# Nanobody mutations at the interface with an XRE-family regulator

The target is a transcriptional regulator with an XRE-family HTH domain, from Streptosporangiaceae.

Target sequence (possibly one domain of the protein): MTTRQVVAPGRLNQNPKAVRRQRLIAGLSQKALAEKAGVSANHMCNIERGHRSASVEMLHRIATALECDIEGLLAE

Starting nanobody, numbered sequentially rather than by an antibody scheme: DVQLVESGGGLVQPGGSLRLSCAASESFFSGKSAAWYRQGPGEQRELVAVITSSGRPYYADSVKGRFTISRDNAKNMVYLLMSNLRPEDTAVYYCNRNGYPPWGQGTQVTVSS

The predicted pose of the binder on its target:
């Protein structure tokens, strides 16, 4: 069974660069942000690399953890 | 102090529609995203929809295709048009900016057959 799937970037809810930028401004590692936002560290990594789209609910939790407006994390 | 007033809730049958309104004092939503949340009995408040300051909407998976969020920046108003309502949509609905206080009293939506 060779079904490991890499989700290609395409239709992401988030702007991956913006998520990384806001995390760095907040002074948080990916692991620390993931823990604070209640997401897995692996999921956080994939969101920032653009390999996985974050649900709007997940982005809301991330924005809360970063103390920023969710609009700053959303794709335009 | 900021005041948030939600209105437009009510009792509807499954498949029905309601339009919720949120009036905020001053410029509460100016330059910010706005959102609707809901809280069912014994549940935590959950995000339903977000609309950016420029008017681009995003939805929780459970309401995609059925709900429409909109805003009127000139009036500092946010709206939620709910269509094809289901019993699981029963909740108190709240508008907010980032999910932090202040909260309004909310507006009750009850979907019952």

All structures and effects on binding described here are computed rather than measured, and they may be mistaken.

## CDR3 and CDR2, from the target's His60 to its C-terminus

The first mutant carries G99L in the nanobody's CDR3, and its predicted affinity rises above that of the starting design. Gly99 only grazes the target's His60, whereas Leu99 lightly touches Thr64, a turn further along the same helix. So small a change in contact explains little, although leucine may cover some helix surface or restrict a flexible loop. This mutant becomes the reference against which new mutants are judged.

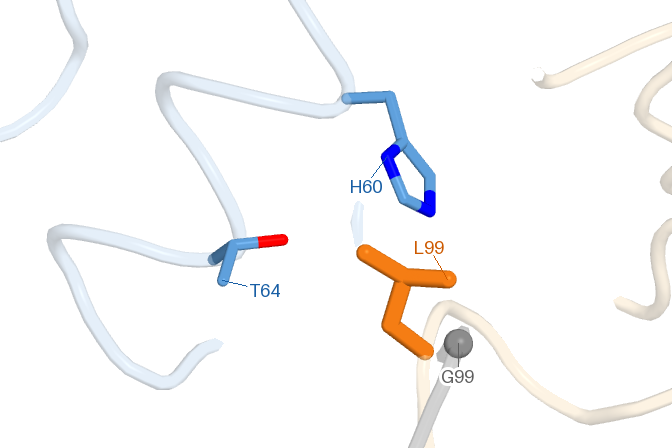
G99L beside the target's His60 and Thr64, with the old residue in gray, the new one in orange and target residues in blue. In every panel, a dashed line is a polar contact in that particular model; only those that persist from model to model count as bonds in the text.

With Y58F in CDR2, predicted affinity is essentially unchanged. Tyr58 rests against the target's Asn13, Val56 and Leu74 and forms a hydrogen bond to the backbone of Ala75. Phenylalanine keeps the packing but lacks the hydroxyl for that bond, which suggests that nonpolar contact matters more here. The reference retains Tyr58.

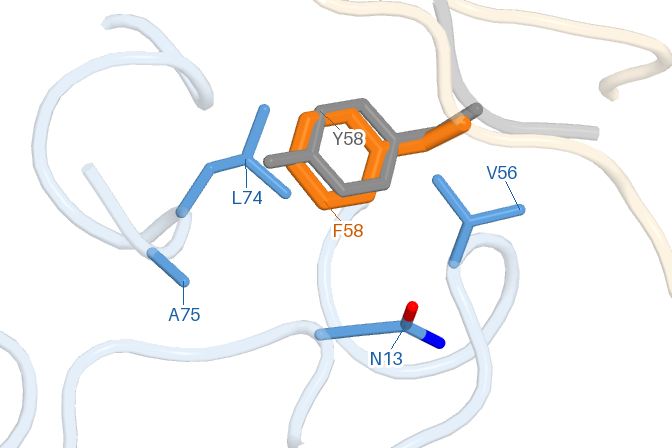
Y58F with the target's Asn13, Val56, Leu74 and Ala75.

L99F likewise leaves the modelled interaction about as strong as before. Where leucine brushes the target's Thr64, the phenyl ring lies against both His60 and Thr64. The binder's Tyr100 also gains packing and a hydrogen bond with Thr64, while its Tyr58 loses touch with Asn13. The added contacts bring no net benefit, and Leu99 stays.

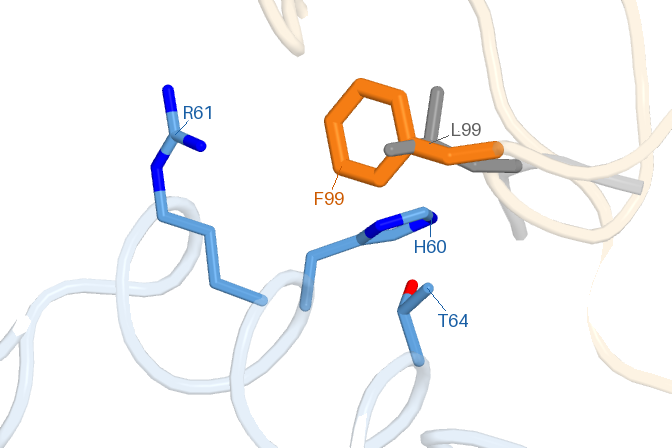
L99F with the target's His60, Arg61 and Thr64, the old binder laid onto the new pose.

The double mutant R56G, L99G is expected to be a weaker binder than the reference. In CDR2, Arg56 donates hydrogen bonds to the backbone of Ala75 and Glu76 at the target's C-terminus, and neither new glycine keeps a steady contact with the target. Losing those bonds may be costly, but L99G also undoes the earlier gain, so the effect of R56G cannot be separated out. Both mutations are dropped.

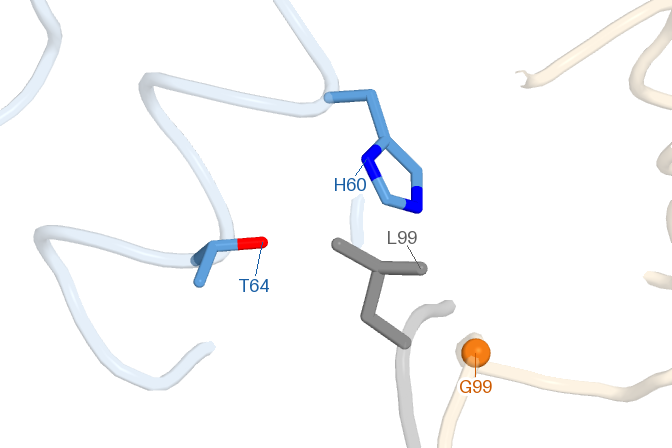
L99G with the target's His60 and Thr64.

When T52Y and Y58M are combined in CDR2, predicted affinity falls sharply. In the reference, Thr52 sits against the target's Glu71, and Tyr58 covers Asn13, Val56 and Leu74 while bonding to Ala75. The mutant cannot be placed on the target with confidence, so its contacts are unknown. A tyrosine may be too large for the space beside Glu71, but either mutation could be responsible, and neither is kept.

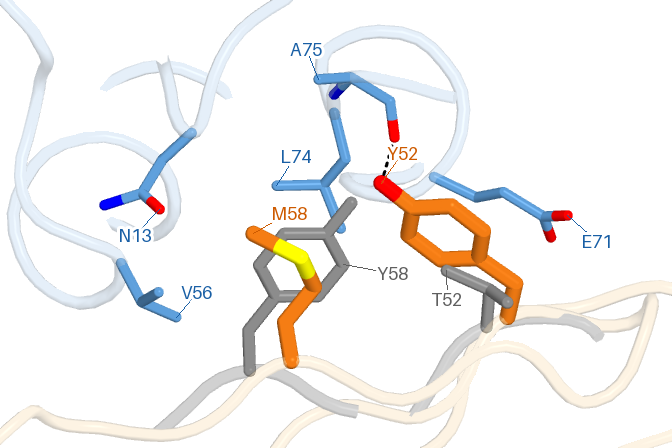
T52Y and Y58M with the target's Asn13, Val56, Glu71, Leu74 and Ala75.

## The target's Cys68 to Glu71 segment and the adjoining surface

N98S, in CDR3, makes the modelled interaction weaker. Asn98 forms a hydrogen bond to the backbone of the target's Cys68 and leans on Ile70, whereas Ser98 has no stable partner. In this reference the shorter side chain apparently gives up both contacts without finding a replacement, so asparagine is retained.

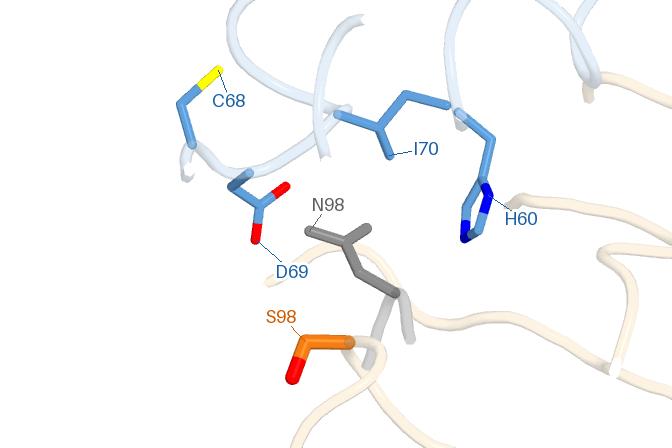
N98S with the target's His60, Cys68, Asp69 and Ile70.

Pairing S33F in CDR1 with V50I in CDR2 is expected to give a much weaker binder. Ser33 holds the target's Asp69 through two hydrogen bonds, one of them involving the backbone, and Val50 fits against Val56 and Ile70. No reliable binding arrangement emerges for the mutant. Phenylalanine cannot replace a hydroxyl next to a carboxylate, and isoleucine adds bulk, but the two effects cannot be told apart. The reference is unchanged.

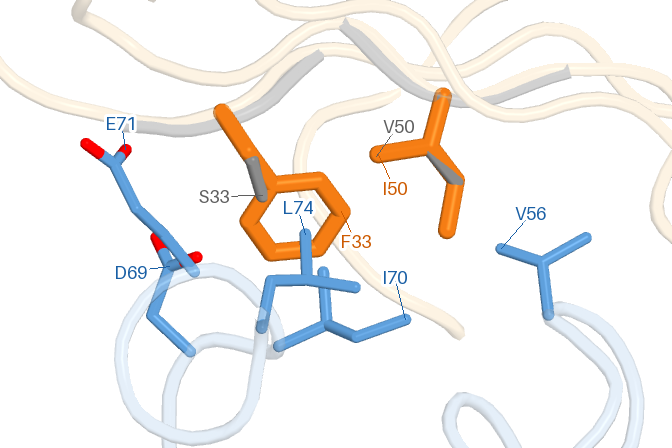
S33F and V50I laid onto the earlier design's pose, with the target's Val56, Asp69, Ile70, Glu71 and Leu74.

Predicted affinity holds steady with the CDR2 mutations Y58W and Y59G. Tryptophan covers the target's Asn13, Val56 and Leu74 as tyrosine does, without the bond to Ala75, and position 59 only skims Val56 before and after. Elsewhere, the binder's Val50 leaves Val56, and its Asp61 comes up against the target's Glu57, bringing two negative charges together. The Ala75 bond again appears dispensable, but the pair offers no advantage and is set aside.

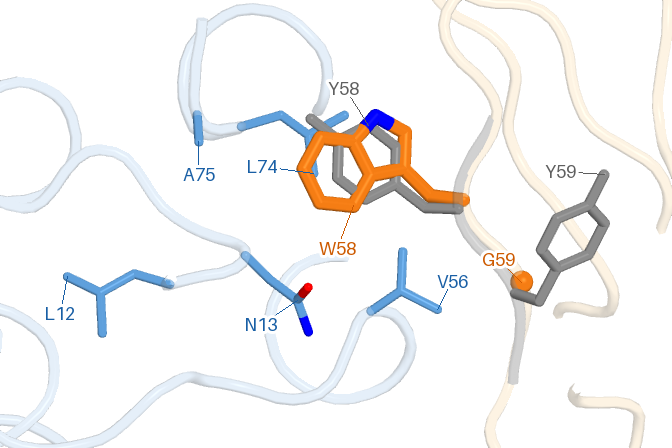
Y58W and Y59G with the target's Leu12, Asn13, Val56, Leu74 and Ala75.

S53R, also in CDR2, decreases predicted affinity. Ser53 makes two hydrogen bonds to the target's Glu71, one involving the backbone, and arginine exchanges them for a salt bridge. The binder's Ser33 gains contact with Glu71, while its Arg56 loses the bond to Ala75. An exposed salt bridge competes with water and may not repay the bonds it displaces, even though the charges are complementary. Ser53 remains.

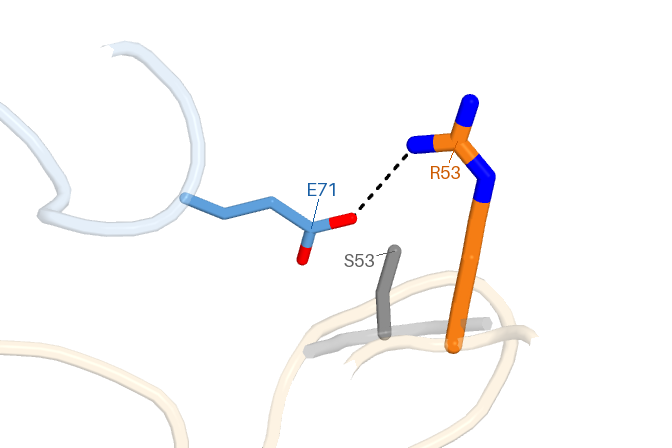
S53R with the target's Glu71.

With S33R alone, the modelled interaction gets far weaker. Ser33 bonds directly to the target's Asp69, whereas the arginine mutant has no trustworthy placement from which to read contacts. A positive charge might seem well matched to Asp69 and Glu71, but the long side chain probably cannot fit where the two chains approach so closely. The mutation is discarded.

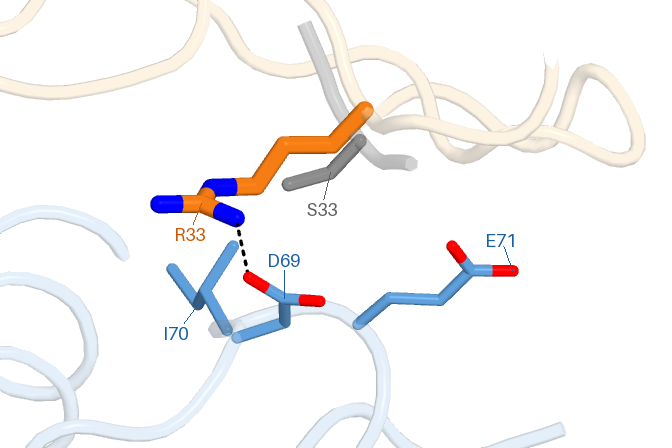
S33R with the target's Asp69, Ile70 and Glu71.

Predicted affinity also falls with N98G. Like serine, glycine gives up the hydrogen bond to the target's Cys68 and the contact with Ile70, and it makes no lasting contact of its own. The binder's Val50 additionally slips away from Val56. Both results suggest a cost when position 98 loses its partners and gains none, and Asn98 stays.

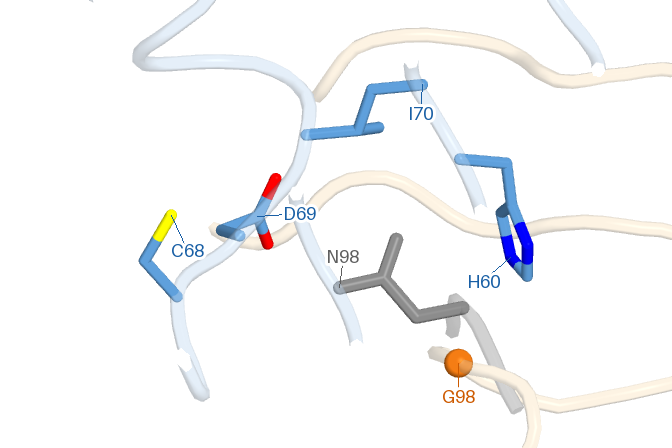
N98G with the target's His60, Cys68, Asp69 and Ile70.

The S33H mutant is expected to bind about as well as the reference. Histidine loses serine's bonds to the target's Asp69 but lies along Asp69, Ile70 and Glu71, and it makes a backbone hydrogen bond with Glu71. The binder's Val50 loses Val56, and its Asp61 nears the like-charged Glu57. A compact polar ring can apparently compensate for serine by engaging the same segment differently. Without a gain, it is not adopted.

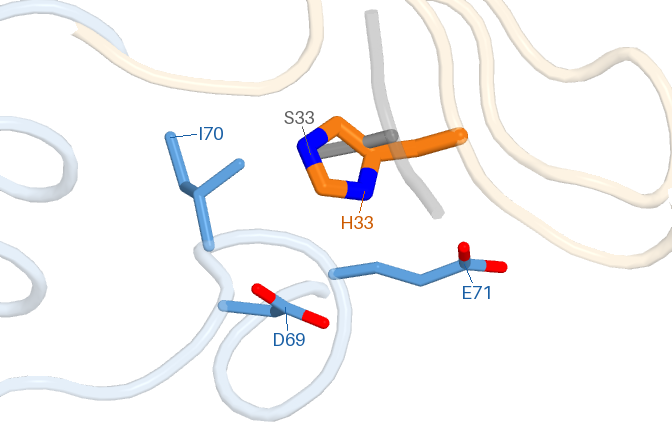
S33H with the target's Asp69, Ile70 and Glu71.

S53H has no appreciable effect on predicted affinity either. Histidine preserves both of serine's hydrogen bonds to the target's Glu71 and adds some packing against it. The contrast with arginine suggests that there is room for a larger residue, and that preserving the local bonding is worth more than adding a charge. The reference keeps serine.

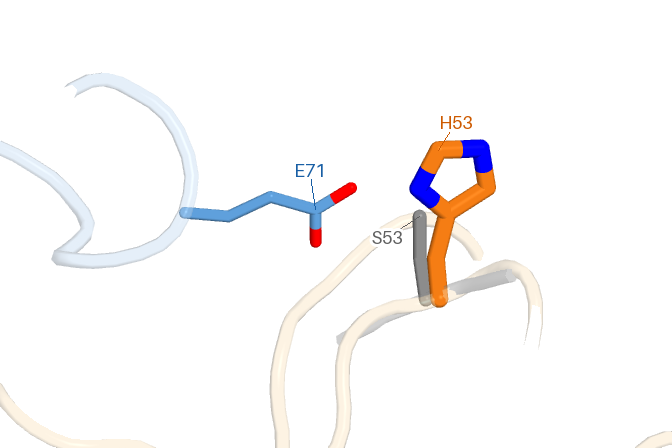
S53H with the target's Glu71.

## The Val56 and Leu74 patch and its polar surroundings

Y58L makes the modelled interaction stronger. Leucine keeps tyrosine's contacts with the target's Val56 and Leu74 but gives up Asn13 and the bond to Ala75. The binder's Tyr100 settles against Thr64, while its Val50 loses Val56 and Ile70 and its Arg56 loses the bond to Glu76. These mostly lost contacts do not account for the gain, although a compact branched side chain may suit the aliphatic patch better than a ring does. This mutant, with Leu58 and Leu99, is the new reference.

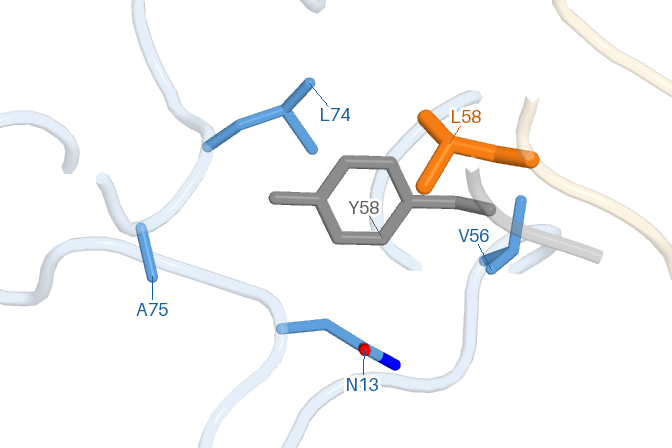
Y58L with the target's Asn13, Val56, Leu74 and Ala75.

Together, S53Y and N98Q leave predicted affinity about level. Tyr53 makes only glancing contact with the target's Glu71, but the binder's Ser54 takes up a hydrogen bond to that residue, and its Arg56 comes to rest on Leu74. Asn98, which in this reference merely brushes His60 and Thr64, gives way to a glutamine that bonds to the backbone of Ile70. The new bonds may offset those lost from Ser53, and neither mutation is carried forward.

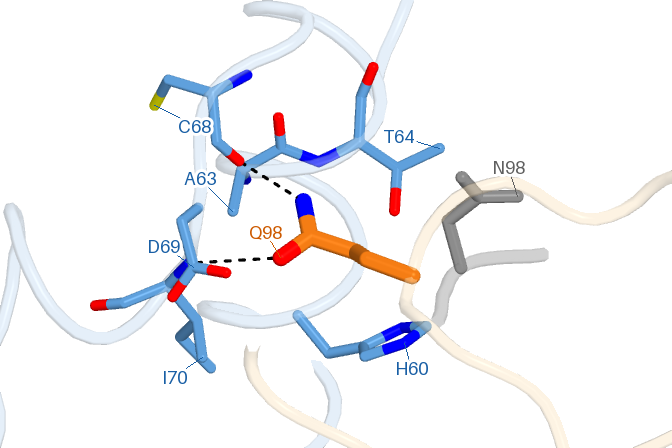
N98Q with the target's His60, Ala63, Thr64, Cys68, Asp69 and Ile70.

S33G causes a large fall in predicted affinity. Both hydrogen bonds to the target's Asp69 disappear, leaving only a faint contact. The binder's Thr52 and Ser54 gain bonds to Glu71, while its Ser53 loses one. Since glycine cannot cause crowding, position 33 seems to need a side chain that actively engages this segment, and serine is kept.

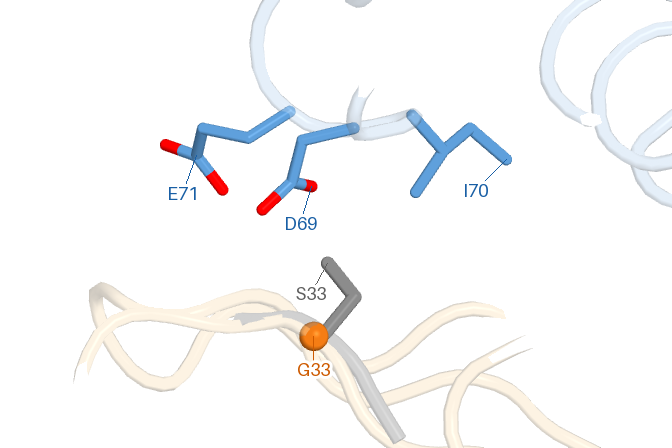
S33G with the target's Asp69, Ile70 and Glu71.

With N98A and Y100P in CDR3, predicted affinity increases. Ala98 makes a backbone hydrogen bond with the target's His60, which Asn98 only grazes. Pro100 gives up tyrosine's contact with Thr64 and has no steady partner, while the binder's Leu99 gains contact with Glu67. Unlike the serine and glycine mutants, this one finds a new bond at position 98, perhaps because the loop adopts a different shape. Neither mutation can be credited alone, and both are carried forward.

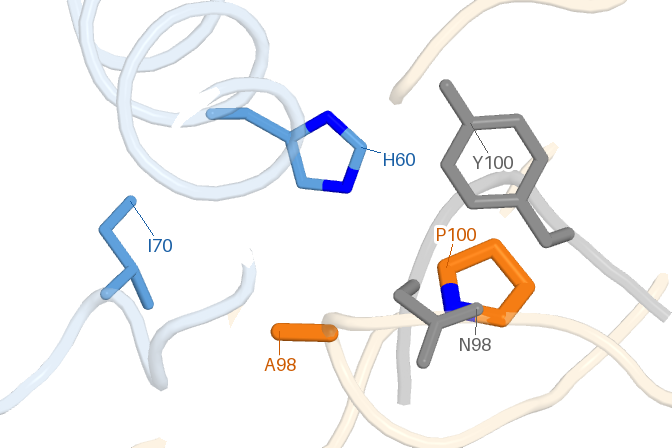
N98A and Y100P with the target's His60 and Ile70, the old binder laid onto the new pose.

This mutant is the best design overall. It differs from the start by Y58L, N98A, G99L and Y100P, has a confidently modelled interface, and is expected to be a far stronger binder.

Final sequence: DVQLVESGGGLVQPGGSLRLSCAASESFFSGKSAAWYRQGPGEQRELVAVITSSGRPLYADSVKGRFTISRDNAKNMVYLLMSNLRPEDTAVYYCNRALPPPWGQGTQVTVSS

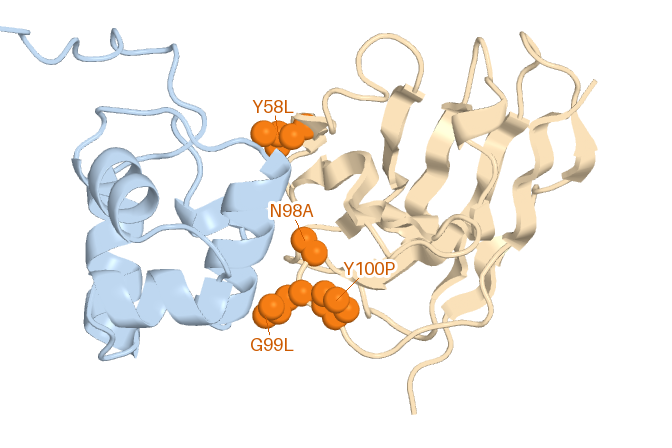
The final complex, with the target in pale blue, the binder in pale orange and the side chains that differ from the start as orange spheres.

## What the target asks of a binder

The predictions favor short polar side chains against the target's acidic Asp69 and Glu71. The binder's Ser33 is the most sensitive position tested singly, and Ser53 and Thr52 complete this part of the interface. Histidine is tolerated at either 33 or 53.

On the target's Val56 and Leu74, the predictions favor leucine at binder position 58, with aromatic residues acceptable and no need for a hydroxyl. Arg56 lies alongside, touching Leu74 and bonding to the backbone of Ala75. The framework residues Tyr37, against His60, and Leu47, against Val56 and His60, persist from start to finish, although neither is tested by mutation.

In CDR3, the favored arrangement is Ala98 and Pro100, taken as a pair, around a hydrophobic residue at 99. Ala98 bonds to the target's His60, and Leu99 covers Thr64, Glu67 and Cys68.

The predictions argue against glycine at 33 or 99, serine or glycine at 98, and the pairs T52Y with Y58M and S33F with V50I. They also disfavor arginine at 33 or 53, where close polar fit appears to matter more than an opposite charge.